# Side-chain swaps in a nanobody against ribonuclease VapC

The target is ribonuclease VapC from an unclassified Candidatus Micrarchaeota, and the chain shown may be one domain of it. The site is mostly helical, mixing hydrophobic and charged side chains, with contributions from loops and a strand.

Target sequence: MPTANNAVFVDSAFFIALIREKDENHQRAVELMDSSKGCLLFTSDIVFSEVVTFLQRKDGSRKACAVVGLLLKSDIEILYGGFDDFGEAISLMDNYNFLSFCDALSIVLANRNKTRKILSFDGDFDKIKGIERVY

Starting nanobody: QVQLVESGGGLVQPGGSLRLSCAASRSAEDLLYVGWYRQAPGKERESVASHVIFDDPSYADSVKGRFTISRDNAKNTVYLQMNSLKPEDTAVYYCTTLSLSGSGSSWGQGTQVTVSS

Folding the sequences together gives this model.
Amino acid sequence: MPTANNAVFVDSAFFIALIREKDENHQRAVELMDSSKGCLLFTSDIVFSEVVTFLQRKDGSRKACAVVGLLLKSDIEILYGGFDDFGEAISLMDNYNFLSFCDALSIVLANRNKTRKILSFDGDFDKIKGIERVY
Amino acid sequence: QVQLVESGGGLVQPGGSLRLSCAASRSAEDLLYVGWYRQAPGKERESVASHVIFDDPSYADSVKGRFTISRDNAKNTVYLQMNSLKPEDTAVYYCTTLSLSGSGSSWGQGTQVTVSS
């Protein structure tokens, strides 16, 4: 059960790049997914929500629903935030004013899961101590 | 892991047609992305056609209007219909898929297409 050394957290931008072929980072996202074979992949409930909402707006509900189905069938585990995690996320946003709530909660959940590595194309993660961005 | 088996390659004269098939070991609807790549001798592998779930298919400029990607979900098979073939289309053609799983991408063994008089 401890899997922190092989654990990688997946953020919204990475999923979007993987799912949308015309994304400028699509091919890189595919390469990174291949090199992450054997790792335990995690994401957060709020990343899930953000991705689905984005796809619905950009690509329509049928694609968004299909992607939801694929994520739920996948071996990517979804971490769920509770009351204390929300409080920690708000405190983190106060310390790092550039963070969205989604990013802050995702960091809190990744830390709770002892996960330092984050698959993300968002350079803002480089500004946060204790995080290793994989891009 | 998805297993992929390509078939339908061969020798054909310029202007001819071929239909490539790619049989998948799981339902095509469980695949985020399906695509066809090709690699000619001495060249890098290049994308030919691709289809992300519920999007319109995408094609390389060199094959637009001549090639069509399609799926048969009942048979878990992806097709590449190649019309008006040219000697420049000579290559090994590969089927590839991507799922939202730790497996990443999967590739078939390739099938040779040779366009020659």

All structures and binding outcomes here come from calculation, with no experimental measurement behind them. Numbering is sequential along each chain, without an antibody scheme. Each step is compared with the reference, the best design so far.

## Step 1: p.Asp55Arg and p.Ser103Asn

Combining p.Asp55Arg in CDR2 with p.Ser103Asn in CDR3 gives a predicted loss. Neither this variant nor the start docks reliably, so contacts cannot explain the difference. The start remains the reference.

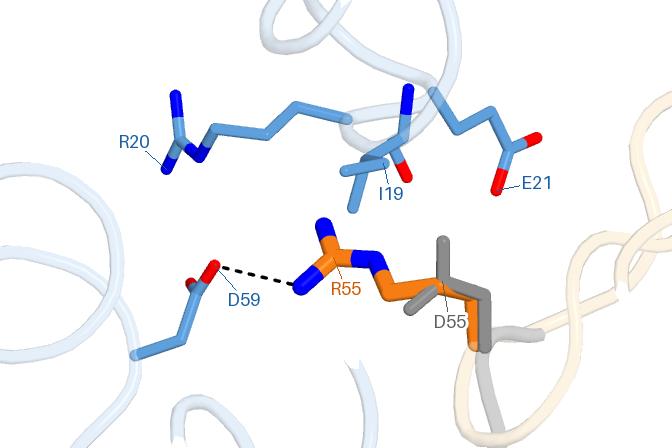
The p.Asp55Arg swap, with the old binder overlaid on the new pose, shows the old side chain in gray, the new in orange and target Ile19, Arg20, Glu21 and Asp59 in blue. The close-ups each come from a single predicted structure, whose polar contacts are dashed; some don't hold up in repeat predictions, and the text doesn't count them.

## Step 2: p.Tyr33Arg and p.Asp55Phe

The calculation favors p.Tyr33Arg in CDR1 with p.Asp55Phe in CDR2, and both carry forward. A credible pose appears: Arg33 forms a salt bridge with target Glu21, while Phe55 rests against target Ile19, Asp59 and Lys63. Charge pairing, hydrophobic burial or both could be responsible.

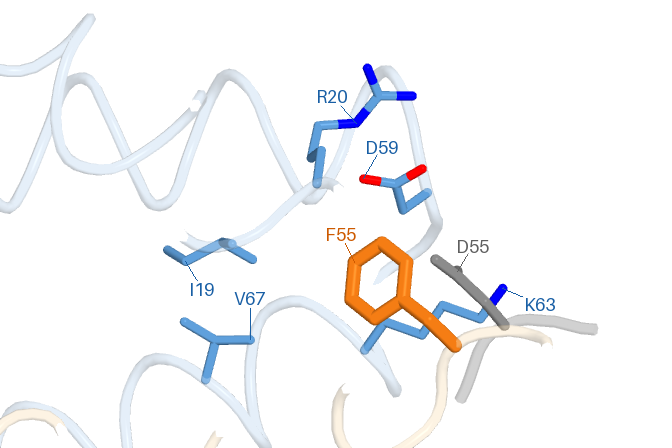
The p.Asp55Phe swap is shown with target Ile19, Asp59, Lys63 and Val67.

## Step 3: p.Phe55Glu and p.Ser105Val

Predicted binding is improved by p.Phe55Glu together with p.Ser105Val in CDR3, making this the reference. Glu55 replaces the ring's packing with a salt bridge to target Lys63 and a hydrogen bond to the backbone of target Glu21, despite lying near the negative charges of target Glu21 and Asp59.

Val105 trades serine's hydrogen bonds to target Asp34 for packing against target Met33 and Asp34. Binder Arg33 loses its salt bridge and meets target Val30, while framework Tyr37 gains a hydrogen bond to target Gln27. Neither swap can be credited alone.

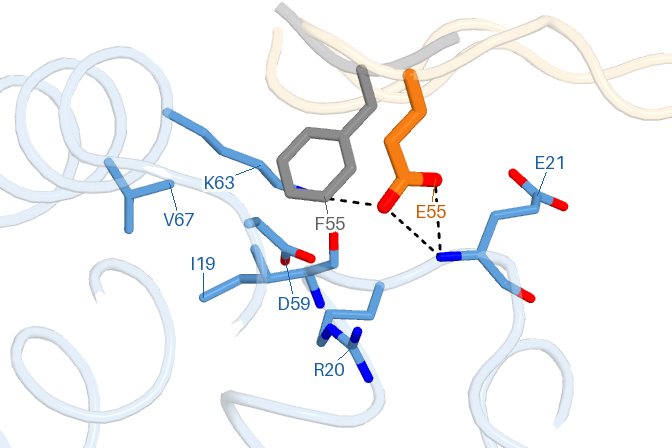
Target Ile19, Glu21, Asp59 and Lys63 are drawn around p.Phe55Glu.

## Step 4: p.Glu55Asp and p.Gly102Thr

With p.Glu55Asp and the CDR3 swap p.Gly102Thr, the design comes out ahead in the prediction and becomes the reference. The shorter acid keeps the same partners. Thr102 retains glycine's backbone hydrogen bond to target Asp75 and adds a side-chain bond and packing there. Binder Val52 also gains a backbone bond to target Glu21. These additions plausibly outweigh hydrogen bonds lost by binder Leu100 and Ser101.

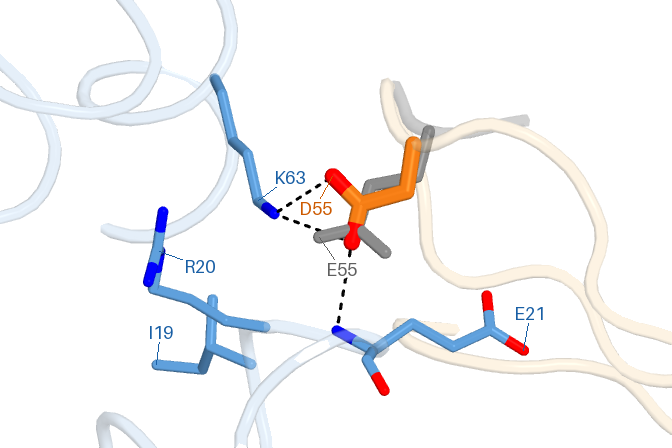
The p.Glu55Asp swap appears with target Ile19, Arg20, Glu21 and Lys63.

## Step 5: p.Val52Arg and p.Ser101Phe

Introducing p.Val52Arg in CDR2 and p.Ser101Phe in CDR3 causes a large predicted loss. In the reference, Val52 lies against target Glu21, and Ser101 grazes target Met33, Leu41 and the Ser74–Ile76 loop. The variant has no dependable pose, perhaps because one or both larger side chains cannot fit.

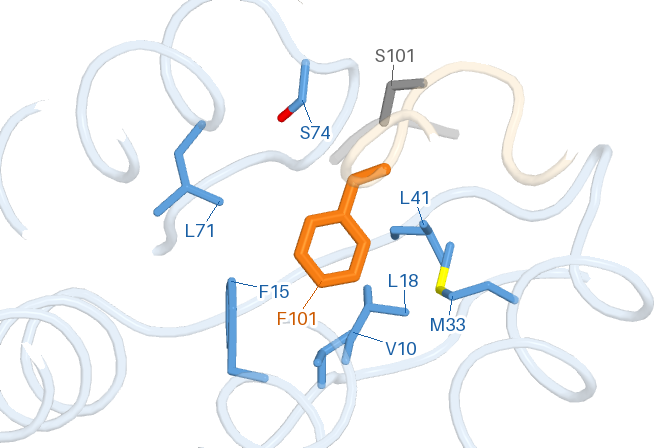
The p.Ser101Phe swap is shown among target Phe15, Leu18, Met33, Leu41 and Leu71.

## Step 6: p.Phe54Gly

On its own, p.Phe54Gly in CDR2 is expected to reduce affinity. Phe54 covers target Arg62, Lys63 and Ala66, whereas glycine offers only a backbone hydrogen bond to target Arg62. Binder Val52 and Asp55 also lose their hydrogen bonds to target Glu21. New packing by binder Ile53 apparently cannot make up for the missing ring and a more flexible loop.

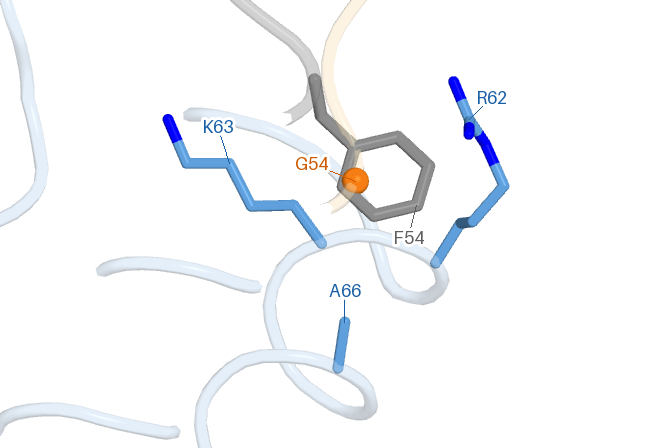
Target Arg62, Lys63 and Ala66 accompany p.Phe54Gly.

## Step 7: p.Ser58Thr and p.Leu100Arg

The pair p.Ser58Thr in CDR2 and p.Leu100Arg in CDR3 is strongly disfavored by the calculation. In the reference, Ser58 touches target Glu21, and Leu100 nestles against target Phe15 and Leu70. The variant cannot be placed with confidence. Putting a charge on that hydrophobic patch is a likely cause, though threonine may contribute.

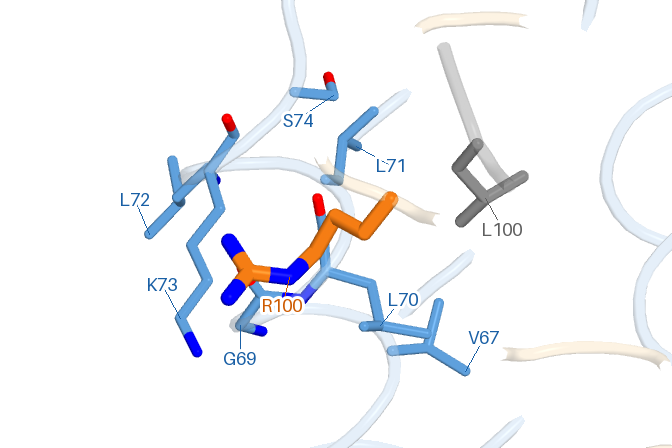
The p.Leu100Arg swap, with the variant overlaid on the earlier pose, is shown beside target Val67, Leu70, Leu71 and Ser74.

## Step 8: p.Arg33His and p.Leu100Tyr

Predicted binding is sharply reduced by p.Arg33His with p.Leu100Tyr. The reference's Arg33 hydrogen-bonds to target His26 and leans on target Val30, but the variant's placement is uncertain. Histidine may lack arginine's reach, or tyrosine may be too large and polar for leucine's place.

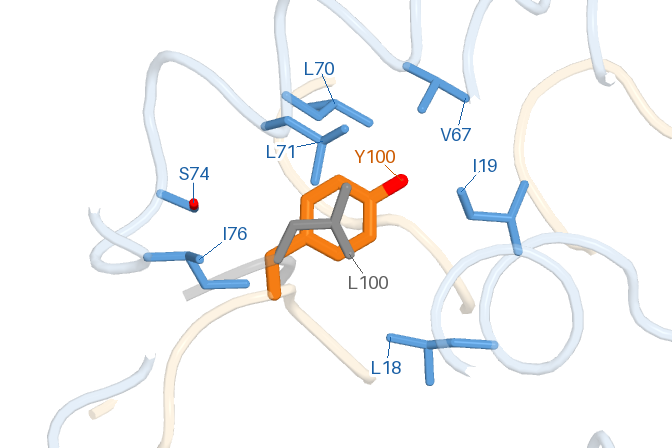
The p.Leu100Tyr swap is drawn with target Leu18, Ile19, Val67, Leu70 and Leu71.

## Step 9: p.Phe54Ile and p.Asp55Thr

Together, p.Phe54Ile and p.Asp55Thr come out far behind in the prediction, leaving no reliable pose. The swaps remove both the ring and the acid that engage target Lys63. Adjacent β-branched residues might also strain CDR2.

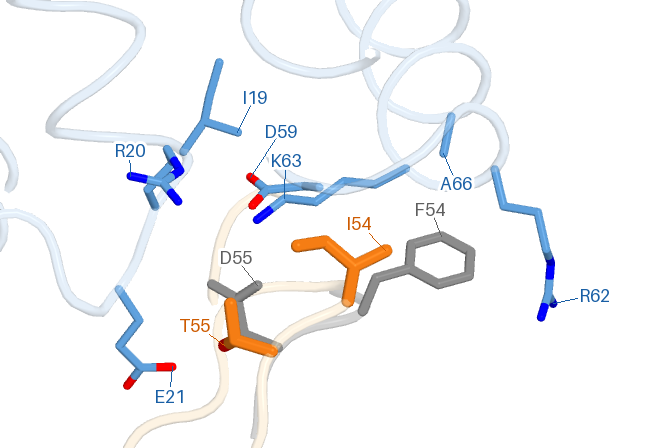
The variant carrying p.Phe54Ile and p.Asp55Thr is overlaid on the earlier pose beside target Glu21, Asp59, Arg62, Lys63 and Ala66.

## Step 10: p.Asp55Asn and p.Ser58Asp

A predicted loss follows p.Asp55Asn with p.Ser58Asp. Asn55 hydrogen-bonds to the backbone of target Ile19 and Glu21 but gives up the salt bridge to target Lys63. Asp58 keeps serine's contact with target Glu21 while bringing a like charge beside it. Either electrostatic change could outweigh the packing gained elsewhere.

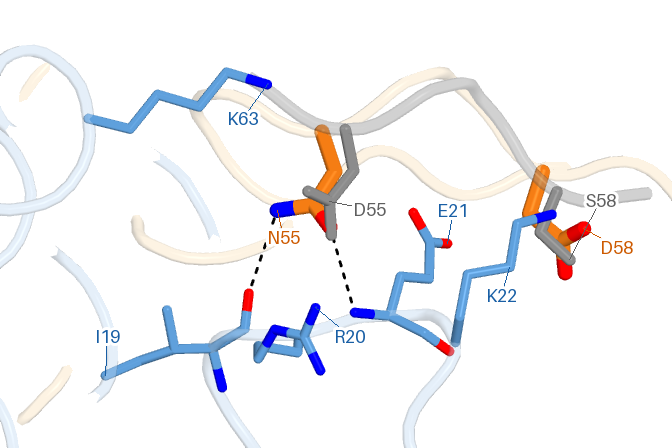
The p.Asp55Asn and p.Ser58Asp swaps appear with target Ile19, Glu21, Lys22 and Lys63.

## Step 11: p.Val105Leu

Predicted binding is essentially unchanged by p.Val105Leu, so valine stays. Leucine touches target Val30 in place of Met33, and its backbone hydrogen bond moves from target Lys37 to Asp34. This helix face seems to accept either aliphatic residue.

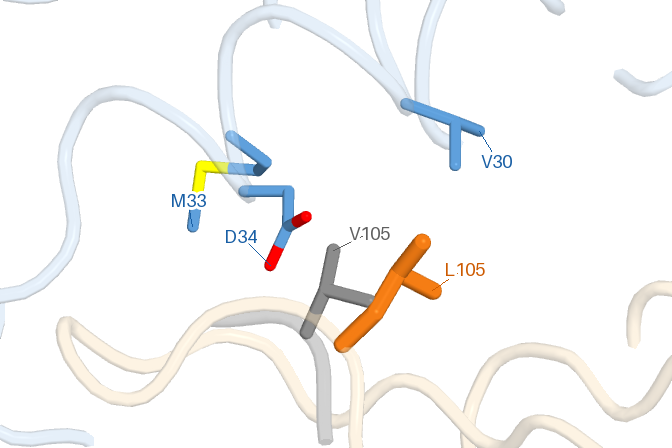
Target Val30, Met33 and Asp34 are shown beside p.Val105Leu.

## Step 12: p.Gly104Arg

The CDR3 swap p.Gly104Arg comes out about level in the prediction and is not kept. Glycine only brushes target Met33, and arginine only skims target Gly38 and Asp75, forming no salt bridge. Binder Thr102 loses its hydrogen bonds to target Asp75, possibly offset by a new backbone bond from binder His51 to target Glu21.

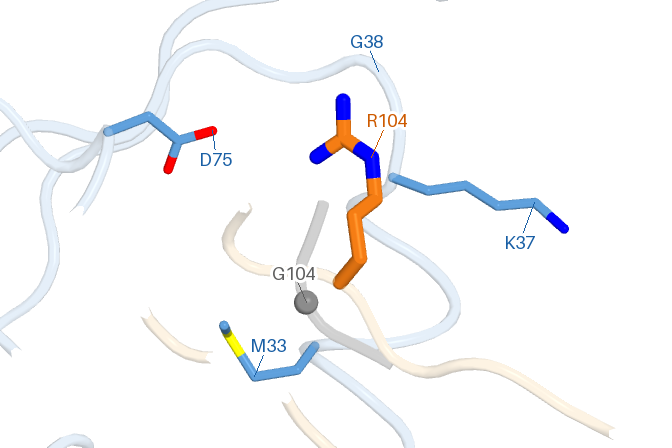
The p.Gly104Arg swap is drawn with target Met33, Lys37, Gly38 and Asp75.

## Step 13: p.Asp30Gly and p.Leu32Pro

In CDR1, p.Asp30Gly with p.Leu32Pro is expected to leave affinity about the same, and the step 4 reference stands. Gly30 gives up a salt bridge to target Lys73, which therefore looks dispensable. Pro32 keeps leucine's contact with target Leu70 but releases target Ile19, which binder Val52 picks up.

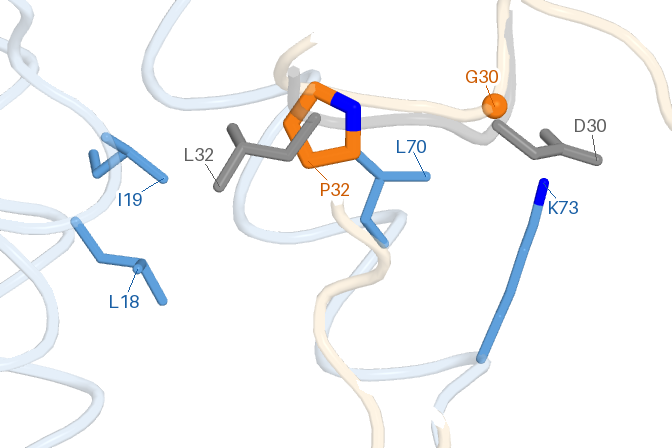
Target Leu18, Ile19, Leu70 and Lys73 accompany p.Leu32Pro and p.Asp30Gly.

## Step 14: p.Asp55Phe, p.Ser101Ala and p.Gly104Ser

The combination of p.Asp55Phe, p.Ser101Ala and p.Gly104Ser yields a predicted gain, and all carry forward. Phe55 exchanges the salt bridge and nearby like charges for packing against target Ile19, Asp59 and Val67. Binder Phe54 shifts from target Arg62 and Lys63 toward target Val67.

Where Ser101 makes only glancing contact, Ala101 forms a backbone-to-backbone hydrogen bond with target Asp75, which binder Ser103 now also engages. Ser104 has no lasting partner. The benefit may come from a more hydrophobic CDR2, a better seated CDR3 or both.

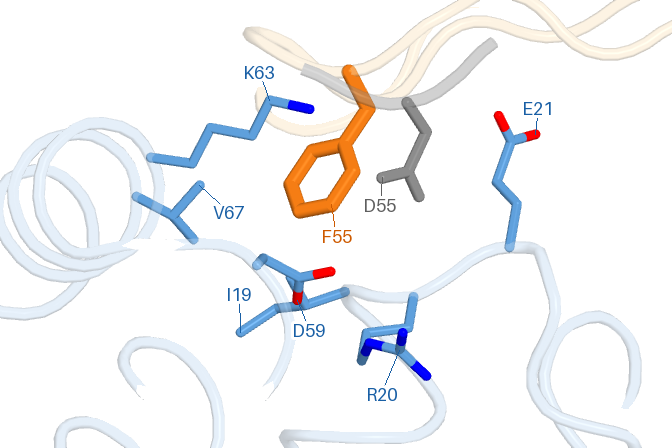
The p.Asp55Phe swap appears among target Ile19, Glu21, Asp59, Lys63 and Val67.

## Step 15: p.Ser50Lys and p.Val52His

The CDR2 swaps p.Ser50Lys and p.Val52His are expected to reduce affinity greatly. In the reference, Ser50 hydrogen-bonds to target Glu21, and Val52 fits against target Ile19 and Glu21. Although lysine could in principle pair with that acid, no convincing pose remains, suggesting too little room.

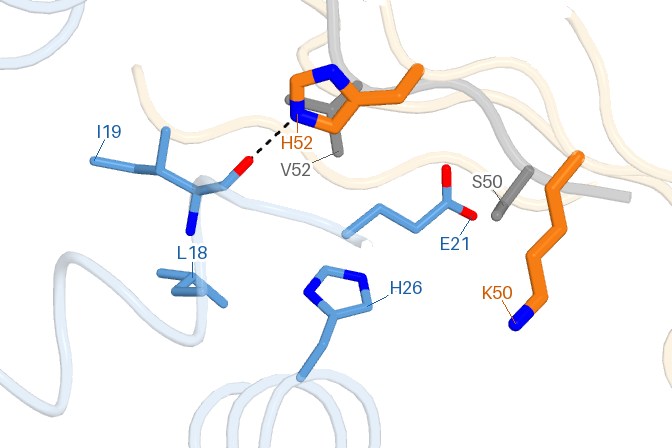
The p.Val52His and p.Ser50Lys swaps are shown with target Leu18, Ile19, Glu21 and His26.

## Step 16: p.Phe54Thr

The calculation disfavors p.Phe54Thr. The ring lies against target Ala66 and Val67, while threonine scarcely reaches target Lys63 and Ala66. As with glycine, lost hydrophobic coverage is the likely cost, despite extra packing by binder Ile53.

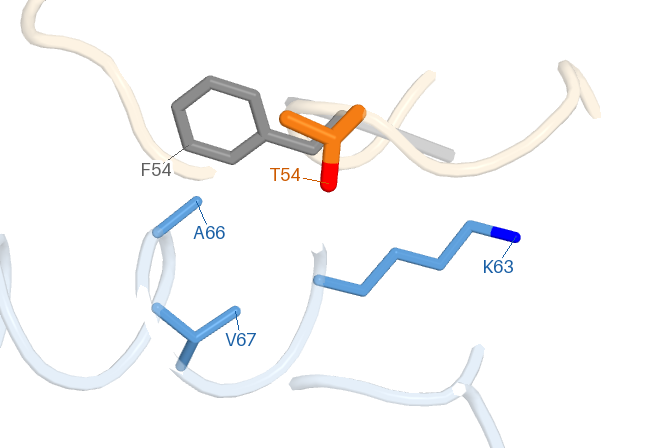
Target Lys63, Ala66 and Val67 are drawn beside p.Phe54Thr.

## Step 17: p.Ala28Ile

The CDR1 swap p.Ala28Ile is expected to enhance affinity and is kept. Neither residue makes steady contact with the target, and binder Val52 loses its packing against target Ile19. The contacts do not explain this result.

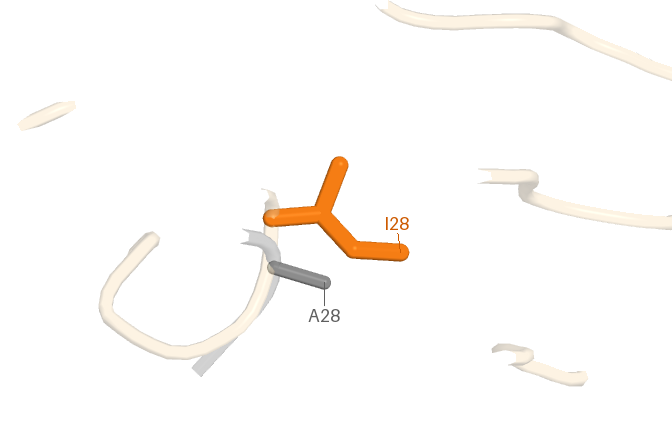
The p.Ala28Ile swap is shown with no target residue near enough to draw.

## The final design

The step 17 design is the best overall, far ahead of the start in the prediction and with a confidently modelled interface. It carries p.Ala28Ile, p.Tyr33Arg, p.Asp55Phe, p.Ser101Ala, p.Gly102Thr, p.Gly104Ser and p.Ser105Val.

Final nanobody: QVQLVESGGGLVQPGGSLRLSCAASRSIEDLLRVGWYRQAPGKERESVASHVIFFDPSYADSVKGRFTISRDNAKNTVYLQMNSLKPEDTAVYYCTTLSLATSSVSWGQGTQVTVSS

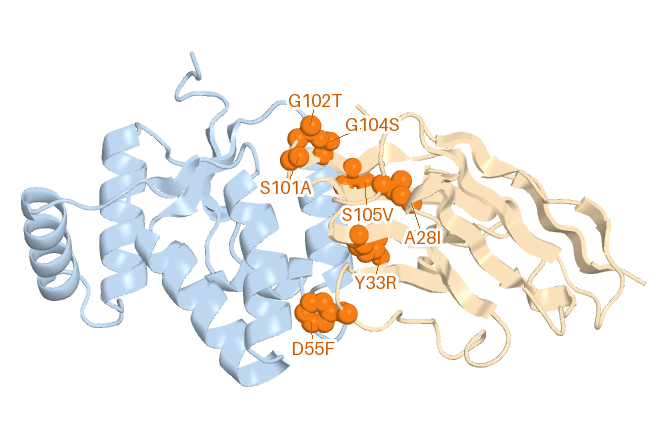
The final complex shows the target in pale blue and the binder in pale orange, with side chains that differ from the start as orange spheres.

## What this target wants from a binder

The predictions favor hydrophobic coverage of the target's helices. Binder Phe54, over target Ala66 and Val67, has the clearest support from single swaps. Phe55 extends the coverage to target Ile19, although acids paired with target Lys63 also appear at that position in favored designs. Binder Leu32, Leu98 and Leu100 together cover target Leu18, Ile19, Val30, Met33 and Leu70, and position 105 accepts valine or leucine.

The favored designs also supply hydrogen bonds: Arg33 to target His26, Ser50 to target Glu21, Ser103 and the Ala101 backbone to target Asp75, and framework Tyr37 and Trp107 to target Gln27 and Asp34, respectively.

The calculation argues against shrinking binder residue 54. On the weaker evidence of paired swaps, it also disfavors bulky residues at binder positions 50, 52 and 101, arginine or tyrosine at 100, and an acid at 58 beside target Glu21.